# Tuning a nanobody against a HicB antitoxin

Target, a bacterial type II toxin-antitoxin system HicB family antitoxin: MGDQERYDISEVSLKPSLLTVIIFPDSGRYVAKCPELDLATEMDTPHEAVEAIVQMLKEYAEDYHSREEMFARSPNRAHHKPYIDVLLECKTDWDIQELLEIKYGHLHLQPVSTGVA

Starting nanobody (both chains are numbered sequentially): QVKLEESGGGSVQAGGSLRLSCAASGHTGGIKSMGWFRQVPGKEREGVARIERGVGIPWYADSVRDRFTISQDNAKNTVYLQMNSLKLEDTAIYYCTLLQYVPGLPGISERVWGQGTQVTVSS

Predicted complex (target, then binder):
């Protein structure tokens, strides 16, 4: 099959942005949200929020891996596995953050009344 | 074709400073990020610092945090690496690199490498 010759450098070292991190201000702090894995955190600065969500991604991937049978039975989490597999291949926090597409501030819809507690 | 022009490498005594520069031209997609990797012969390249073009969020390897500063001049498509308090272990070939978006492939980037510049720190 032609698909087995794909050990190549993938011609051009393509780097997909596997995951999305949306950063927006909220009440004087900053929320970082990864919708693909349903993760969110809040910190005092955008940089701290990105760092925190990178740690959450790392911890979630490790937890998922350690309890994969449990997650495989969850209809809401089984589809996370392809993302987890890529995250587990990362050796450093640097590698993880390179998988991110970071989007900023244009989520004006986030302050909609339904989401405000 | 994308061209990365690196400058600023050289030799310095431990505790000293150097500033690297790298200018990009010829890219066909938008630049996602620019930054620096380094390589000691016989070892794998390791990331040093990078900065995202949109928001300008810098990212540093733990070994250089608080000693190195990355900055950018987006009008010139240029990134700078200010290296302070240099240590013997900072001796390496420093490679400028960028990620550019691939037109027509949303969320896909292509990495491009410079030729590298030697930084040597001596006691």
């Amino acid at each position: 099959m032609g698909d087995q010759e794909r050990y190549d450098i993938s011609e051009v070292s393509l780097k997909p942005s596997l995951l999305t991190v949306i950063i927006f201000p909220d009440s004087g702090r900053y929320v970082a949200k990864c919708p693909e894995l349903d993760l969110a955190t809040e910190m005092d600065t955008p940089h701290e929020a990105v760092e925190a969500i990178v740690q959450m991604l790392k911890e979630y991937a490790e937890d998922y891996h350690s309890r994969e049978e449990m997650f495989a039975r969850s209809p809401n989490r089984a589809h996370h596995k392809p993302y987890i597999d890529v995250l587990l291949e990362c050796k450093t926090d640097w590698d993880i953050q390179e998988l991110l597409e970071i989007k900023y501030g244009h989520l004006h819809l986030q302050p909609v009344s339904t989401g405000v507690a | 074709q994308v061209k990365l022009e690196e400058s600023g490498g050289g030799s310095v005594q431990a505790g000293g400073s150097l500033r690297l520069s790298c200018a990009a031209s010829g890219h066909t997609g938008g630049i996602k990020s620019m930054g620096w990797f380094r390589q000691v012969p016989g070892k794998e390249r390791e990331g040093v610092a990078r900065i995202e073009r949109g928001v300008g969020i810098p990212w540093y390897a733990d070994s250089v945090r608080d000693r190195f500063t990355i900055s950018q001049d987006n009008a010139k498509n240029t990134v700078y690496l200010q290296m302070n308090s240099l240590k013997l272990e900072d001796t390496a070939i420093y490679y400028c690199t960028l990620l550019q978006y691939v037109p027509g492939l949303p969320g896909i980037s292509e990495r491009v490498w410079g030729q590298g510049t030697q930084v040597t720190v001596s006691s």

All structures and binding changes here are computed predictions, and none has been confirmed by measurement.

## CDR3 and the target's N-terminal strand

Round 1. What is the expected affinity change for Glu110→Ile in the nanobody's CDR3?

Prediction: None to speak of. Glutamate rests against the target's Val12, while isoleucine only grazes Ser13 and Leu14, finding little to bury. The starting sequence remains the working design.

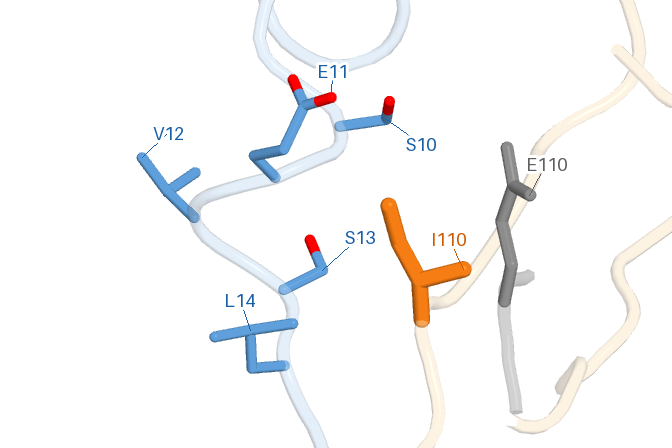
Glu110→Ile near Val12, Ser13 and Leu14, with the old side chain gray, the new one orange and target residues blue. Throughout, dashed lines are the polar contacts of just the one model drawn; the description keeps to bonds found in a majority of the models.

Round 2. Will the target be bound less tightly after Arg111→Gln?

Prediction: No, about equally tightly. Arginine forms a salt bridge with the target's Glu98 but sits near the like-charged Lys15. Glutamine gives up the bridge, packs against Lys15 and makes a backbone hydrogen bond with Ser13. The changes may cancel, and Arg111 stays.

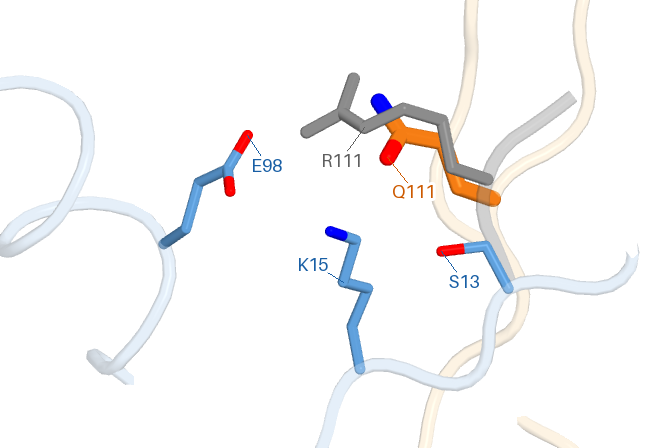
Arg111→Gln with the target's Ser13, Lys15 and Glu98.

Round 3. Could Ile108→Val weaken the interaction?

Prediction: Unlikely; it should stay similar. Both side chains lie against the target's Leu14 and Pro16, so one carbon fewer seems enough to cover this hydrophobic patch. Ile108 stays.

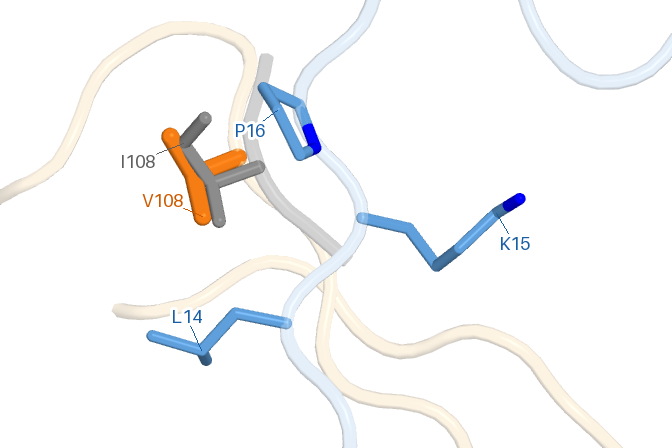
Ile108→Val beside the target's Leu14, Lys15 and Pro16.

Round 4. True or false: Ser109→Trp would boost affinity.

Prediction: False; affinity goes down. The backbone hydrogen bond to the target's Lys15 survives, but the nanobody's Lys32 loses its hydrogen bond to Ser17 and its salt bridge to Glu101. The bulky ring may crowd that neighborhood, and it is dropped.

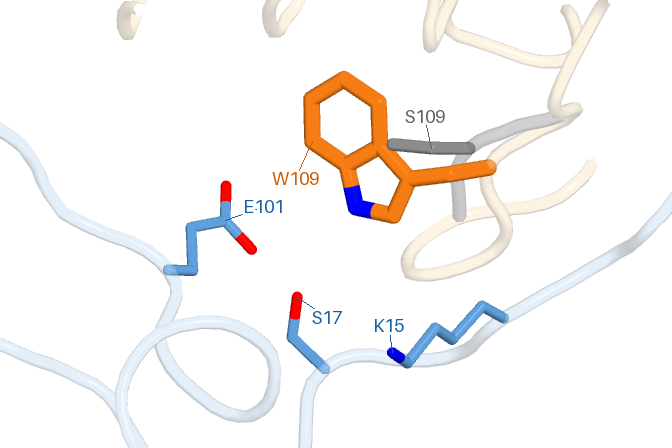
Ser109→Trp near the target's Lys15, Ser17 and Glu101, with the old binder overlaid on the new pose.

## CDR2 and the target's helices

Round 5. Statement: Pro58→Val in CDR2 would impair recognition. True?

Prediction: Not true; recognition would improve. Either residue hydrogen-bonds through its backbone to the target's His47. With valine, the nanobody's Val55 gains packing against Ile102 and Lys103, and its Trp59 reaches Ile102. Removing proline's rigid ring may let the loop settle closer. Val58 joins the working design.

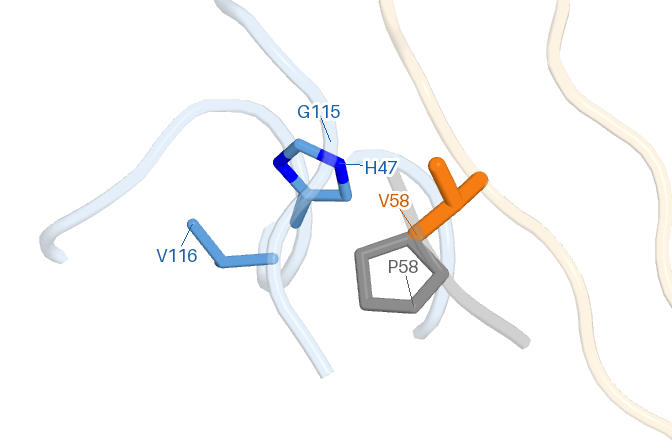
Pro58→Val with the target's His47, Gly115 and Val116.

Round 6. Does Trp59→Tyr cost us anything?

Prediction: Yes, some binding is lost. Tryptophan spans the target's Val50, Val54, Gln97 and Ile102. Tyrosine keeps Val50 and Gln97 and touches Trp94, but lets go of the other two. This broad, mostly hydrophobic surface seems to suit the larger ring, which stays.

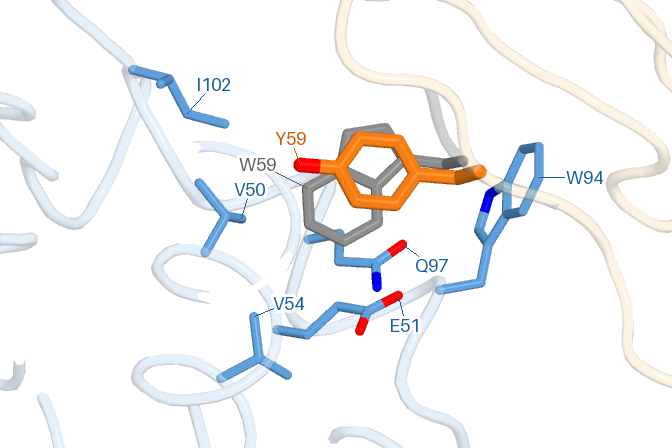
Trp59→Tyr among the target's Val50, Val54, Trp94, Gln97 and Ile102.

Round 7. What affinity change is expected for Gly54→Thr?

Prediction: An increase. Glycine has no lasting contact, whereas threonine hydrogen-bonds to the backbone of the target's Ile102 and packs against Ile102 and Tyr104. Its hydroxyl and methyl plausibly suit this strand's mix of polar and greasy groups. The pose shifts and salt bridges from the nanobody's Lys32 and Arg50 are lost, so the effect is not purely local. Thr54 is carried forward.

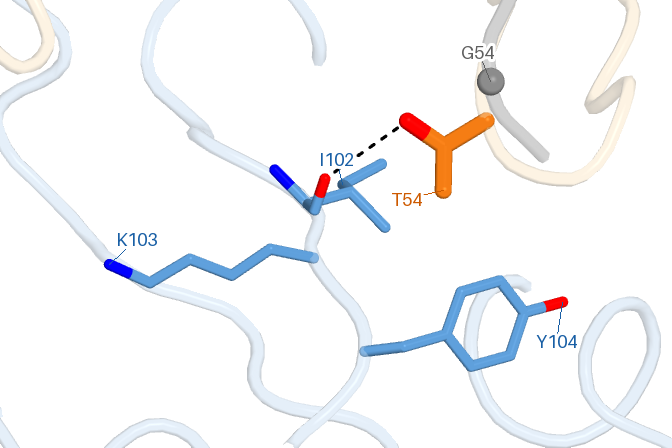
Gly54→Thr by the target's Ile102, Lys103 and Tyr104, with the old binder overlaid.

Round 8. Will the target be held less tightly after Gly56→Thr?

Prediction: Yes, less tightly. Glycine's backbone hydrogen-bonds to the target's His47, while threonine makes no stable contact and the nanobody repositions. The loop may need a backbone shape that glycine adopts more easily. Gly56 stays.

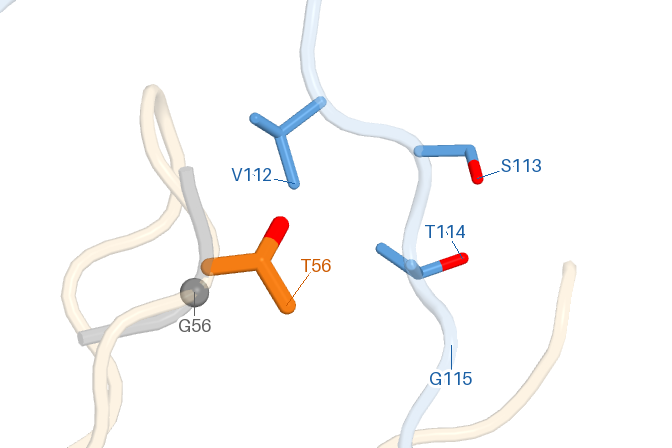
Gly56→Thr near the target's Val112 to Gly115, with the old binder overlaid.

## Side chains along CDR3 and CDR2

Round 9. Could Ser109→Gly weaken the interaction?

Prediction: Yes, probably by a lot. In the working design, serine bonds to the backbone of the target's Lys15 through both its main chain and its hydroxyl. Glycine keeps only the main-chain bond and may also loosen CDR3. It is rejected.

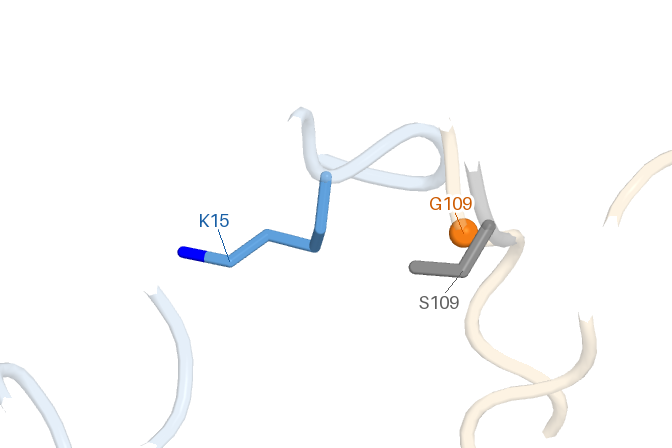
Ser109→Gly at the target's Lys15, with the old binder overlaid.

Round 10. True or false: Ser109→Gln would raise affinity.

Prediction: False; affinity falls sharply. Glutamine packs against the target's Lys15 and Ser17 and bonds to Glu98's backbone. But serine's hydroxyl bond is gone, and the nanobody's Lys32, Arg50 and Leu99 each lose a contact. The longer side chain seems to displace more than it adds, so serine stays.

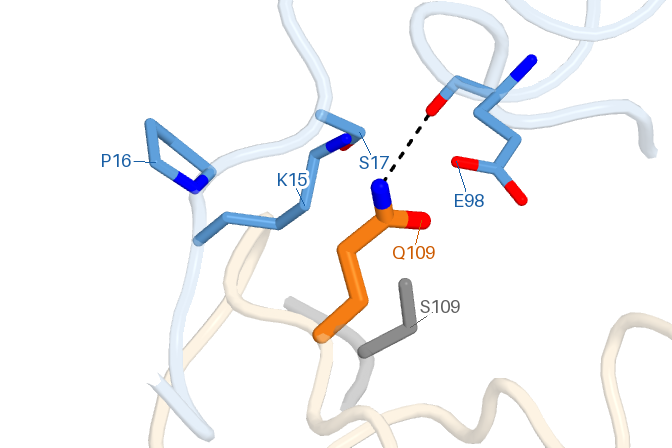
Ser109→Gln with the target's Lys15, Pro16, Ser17 and Glu98.

Round 11. Statement: Ile57→Thr in CDR2 would impair recognition. True?

Prediction: Not true; recognition stays steady. Threonine keeps isoleucine's packing against the target's Val50 and Glu51, and trades packing on His47 for a hydrogen bond to its backbone. The nanobody's Gly56 loses its own His47 bond, perhaps evening things out. Ile57 stays.

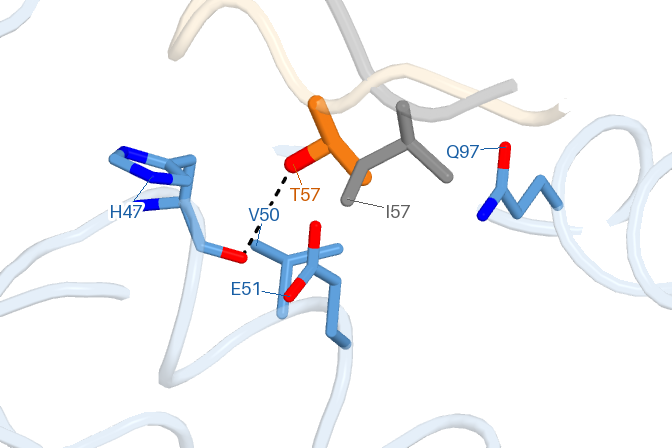
Ile57→Thr beside the target's His47, Val50 and Glu51.

Round 12. Does Glu52→Lys cost us any binding?

Prediction: Yes, a great deal. Both residues touch the target's Ile102, and lysine adds hydrogen bonds to the backbones of Gln97 and Leu100. However, the pose moves and the nanobody's Thr54 loses its contacts. A positive charge may also sit poorly near the nanobody's own Lys32 and Arg50. Glu52 is kept.

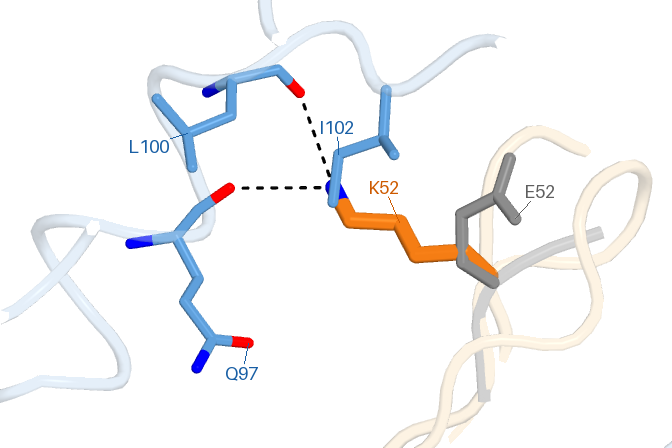
Glu52→Lys near the target's Gln97, Leu100 and Ile102, with the old binder overlaid.

Round 13. What is the expected affinity change for Glu110→Gln?

Prediction: A decrease. Both side chains merely brush the target's Ser13 and Leu14, and the nanobody's distant Val55 slips off His47. The contacts offer no clear explanation, and charge alone is unconvincing because isoleucine was tolerated earlier. Glu110 stays.

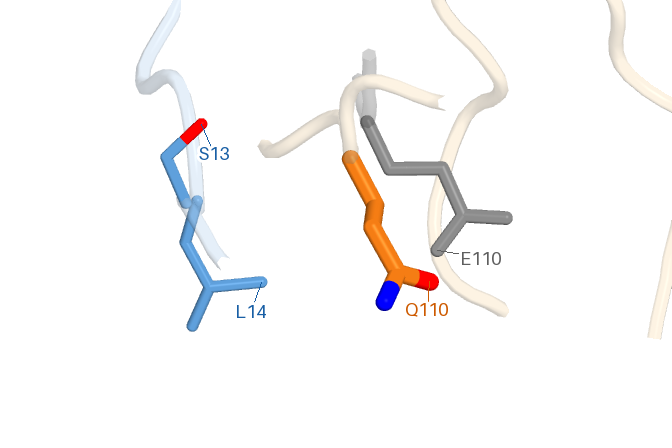
Glu110→Gln next to the target's Ser13 and Leu14.

Round 14. Will binding be looser after Val102→Pro in CDR3?

Prediction: Yes, much looser. Valine only skims the target's Leu14, and proline has no lasting contact. Further along the loop, Gly107 loses its backbone bond to the target's Ser17, and Ser109's hydroxyl switches from Lys15 to Ser17. Proline probably distorts CDR3, and it is dropped.

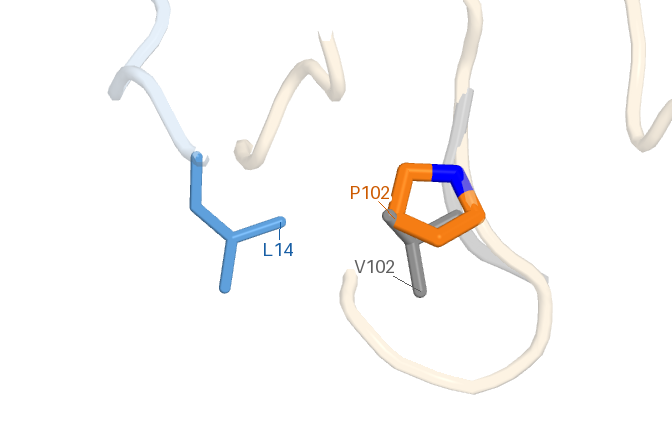
Val102→Pro near the target's Leu14, with the old binder overlaid.

Round 15. Could Thr54→Phe weaken the interaction?

Prediction: Yes, it likely does. Threonine's hydrogen bond and packing at the target's Ile102 and Tyr104 disappear, and phenylalanine finds no steady partner. The ring has no hydroxyl and may be too large to tuck in. Thr54 stays.

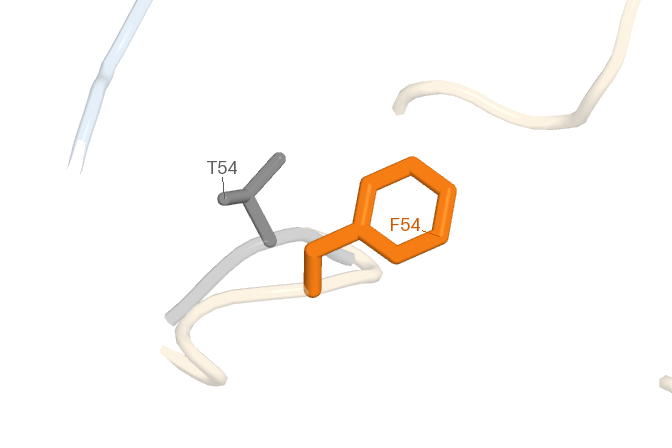
Thr54→Phe with the old binder overlaid and no target residue close enough to draw.

## Around the target's Glu98

Round 16. True or false: Lys32→His in CDR1 would boost affinity.

Prediction: False; affinity drops steeply. Lysine hydrogen-bonds to the target's Ser17 and the backbones of Glu98 and Leu100. Histidine keeps only the Leu100 bond, and the nanobody's Gly107 and Ser109 each lose a bond too. A long side chain ending in a charged amine seems better able to reach all three partners, so Lys32 stays.

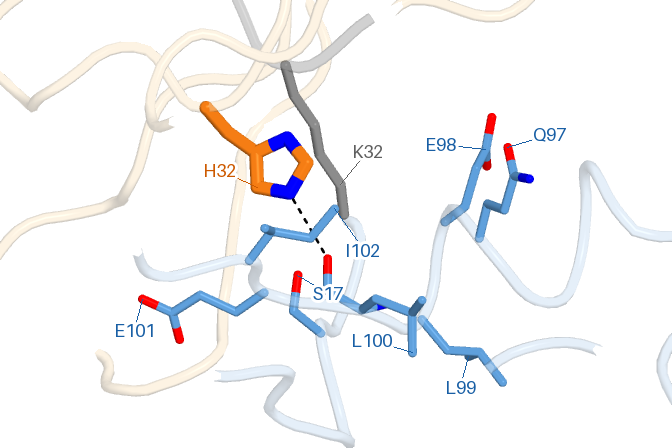
Lys32→His with the target's Ser17 and Gln97 to Ile102.

Round 17. Statement: Ser109→Ile would impair recognition. True?

Prediction: True, and severely. Isoleucine keeps the main-chain bond and packs against the target's Lys15, but has no hydroxyl. The pose shifts, and the nanobody's Lys32 loses its bonds to Ser17 and Glu98. As with the other large replacements, crowding is a plausible cause. Serine stays.

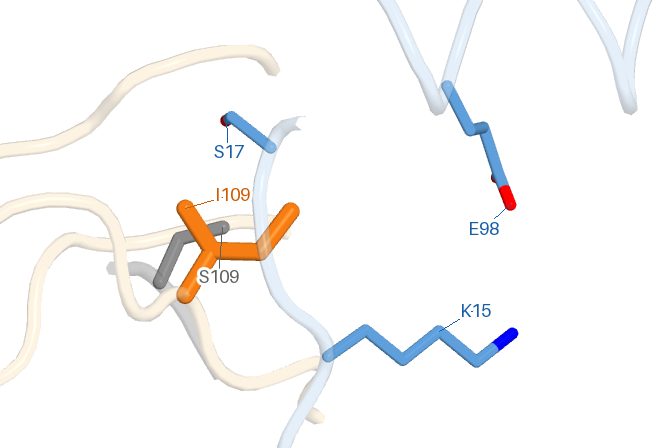
Ser109→Ile near the target's Lys15, Ser17 and Glu98, with the old binder overlaid.

Round 18. Does Arg50→Val in CDR2 cost us anything?

Prediction: Yes, a large share of binding. Arginine lies against the target's Trp94 and Gln97 and hydrogen-bonds to the latter. Valine retains only Trp94, and the nanobody's Lys32, Thr54 and Gly56 also shed contacts. Length and a polar tip both seem to matter, and Arg50 is kept.

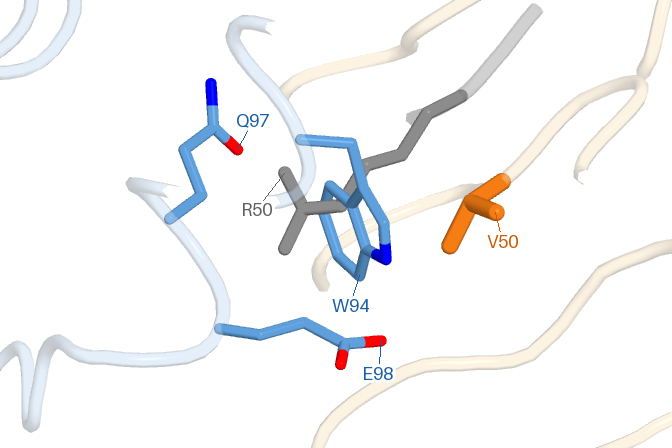
Arg50→Val facing the target's Trp94, Gln97 and Glu98.

Round 19. What affinity change is expected for Arg111→Lys in CDR3?

Prediction: An increase. Lysine keeps the salt bridge to the target's Glu98, packs against Lys15 and Glu98, and adds a backbone bond with Ser13. It appears to combine glutamine's earlier gains with arginine's charge. The pose shifts, giving the nanobody's Arg50 a Glu98 salt bridge while Thr54 loses hold of Ile102. Lys111 is carried forward.

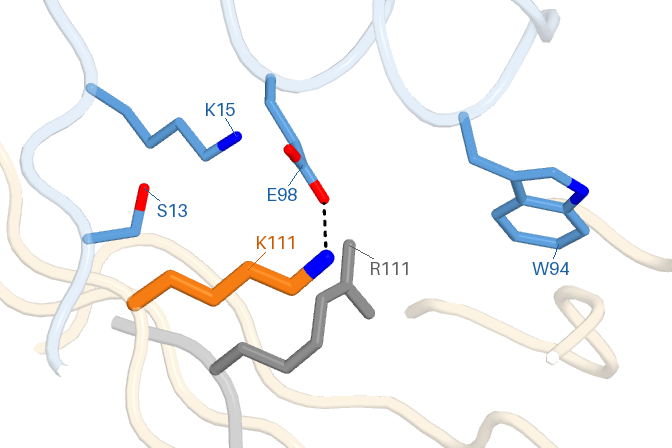
Arg111→Lys with the target's Ser13, Lys15, Trp94 and Glu98.

## What this target wants

The best design carries Gly54→Thr, Pro58→Val and Arg111→Lys, and is predicted to bind far better than the starting nanobody.

Final sequence: QVKLEESGGGSVQAGGSLRLSCAASGHTGGIKSMGWFRQVPGKEREGVARIERTVGIVWYADSVRDRFTISQDNAKNTVYLQMNSLKLEDTAIYYCTLLQYVPGLPGISEKVWGQGTQVTVSS

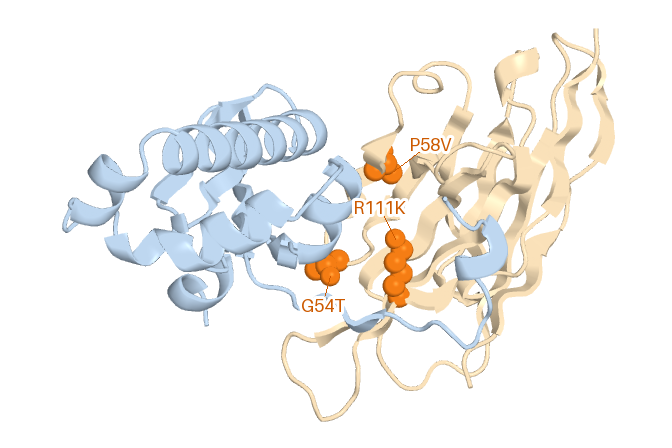
The final complex, with the target pale blue, the nanobody pale orange and the changed side chains as orange spheres.

The predictions favor a CDR3 that pairs backbone to backbone with the target's Ser13, Lys15 and Ser17. That pairing seems to need serine's small hydroxyl at nanobody position 109, while either isoleucine or valine serves at 108. Around the target's Trp94, Gln97 and Glu98, they favor long, positive side chains: the nanobody's Lys32, Arg50 and Lys111.

In CDR2, they favor Trp59 for broad packing, Gly56 and Val58 beside the target's His47, and Glu52 against its Ile102. Threonine is preferred at 54, although it has no steady contact in the final model.

They argue against bulk or glycine at 109, proline at 102, lysine at 52, phenylalanine at 54, glutamine at 110 and smaller side chains at 32, 50 or 59. A new contact is expected to help little if it unseats those already there.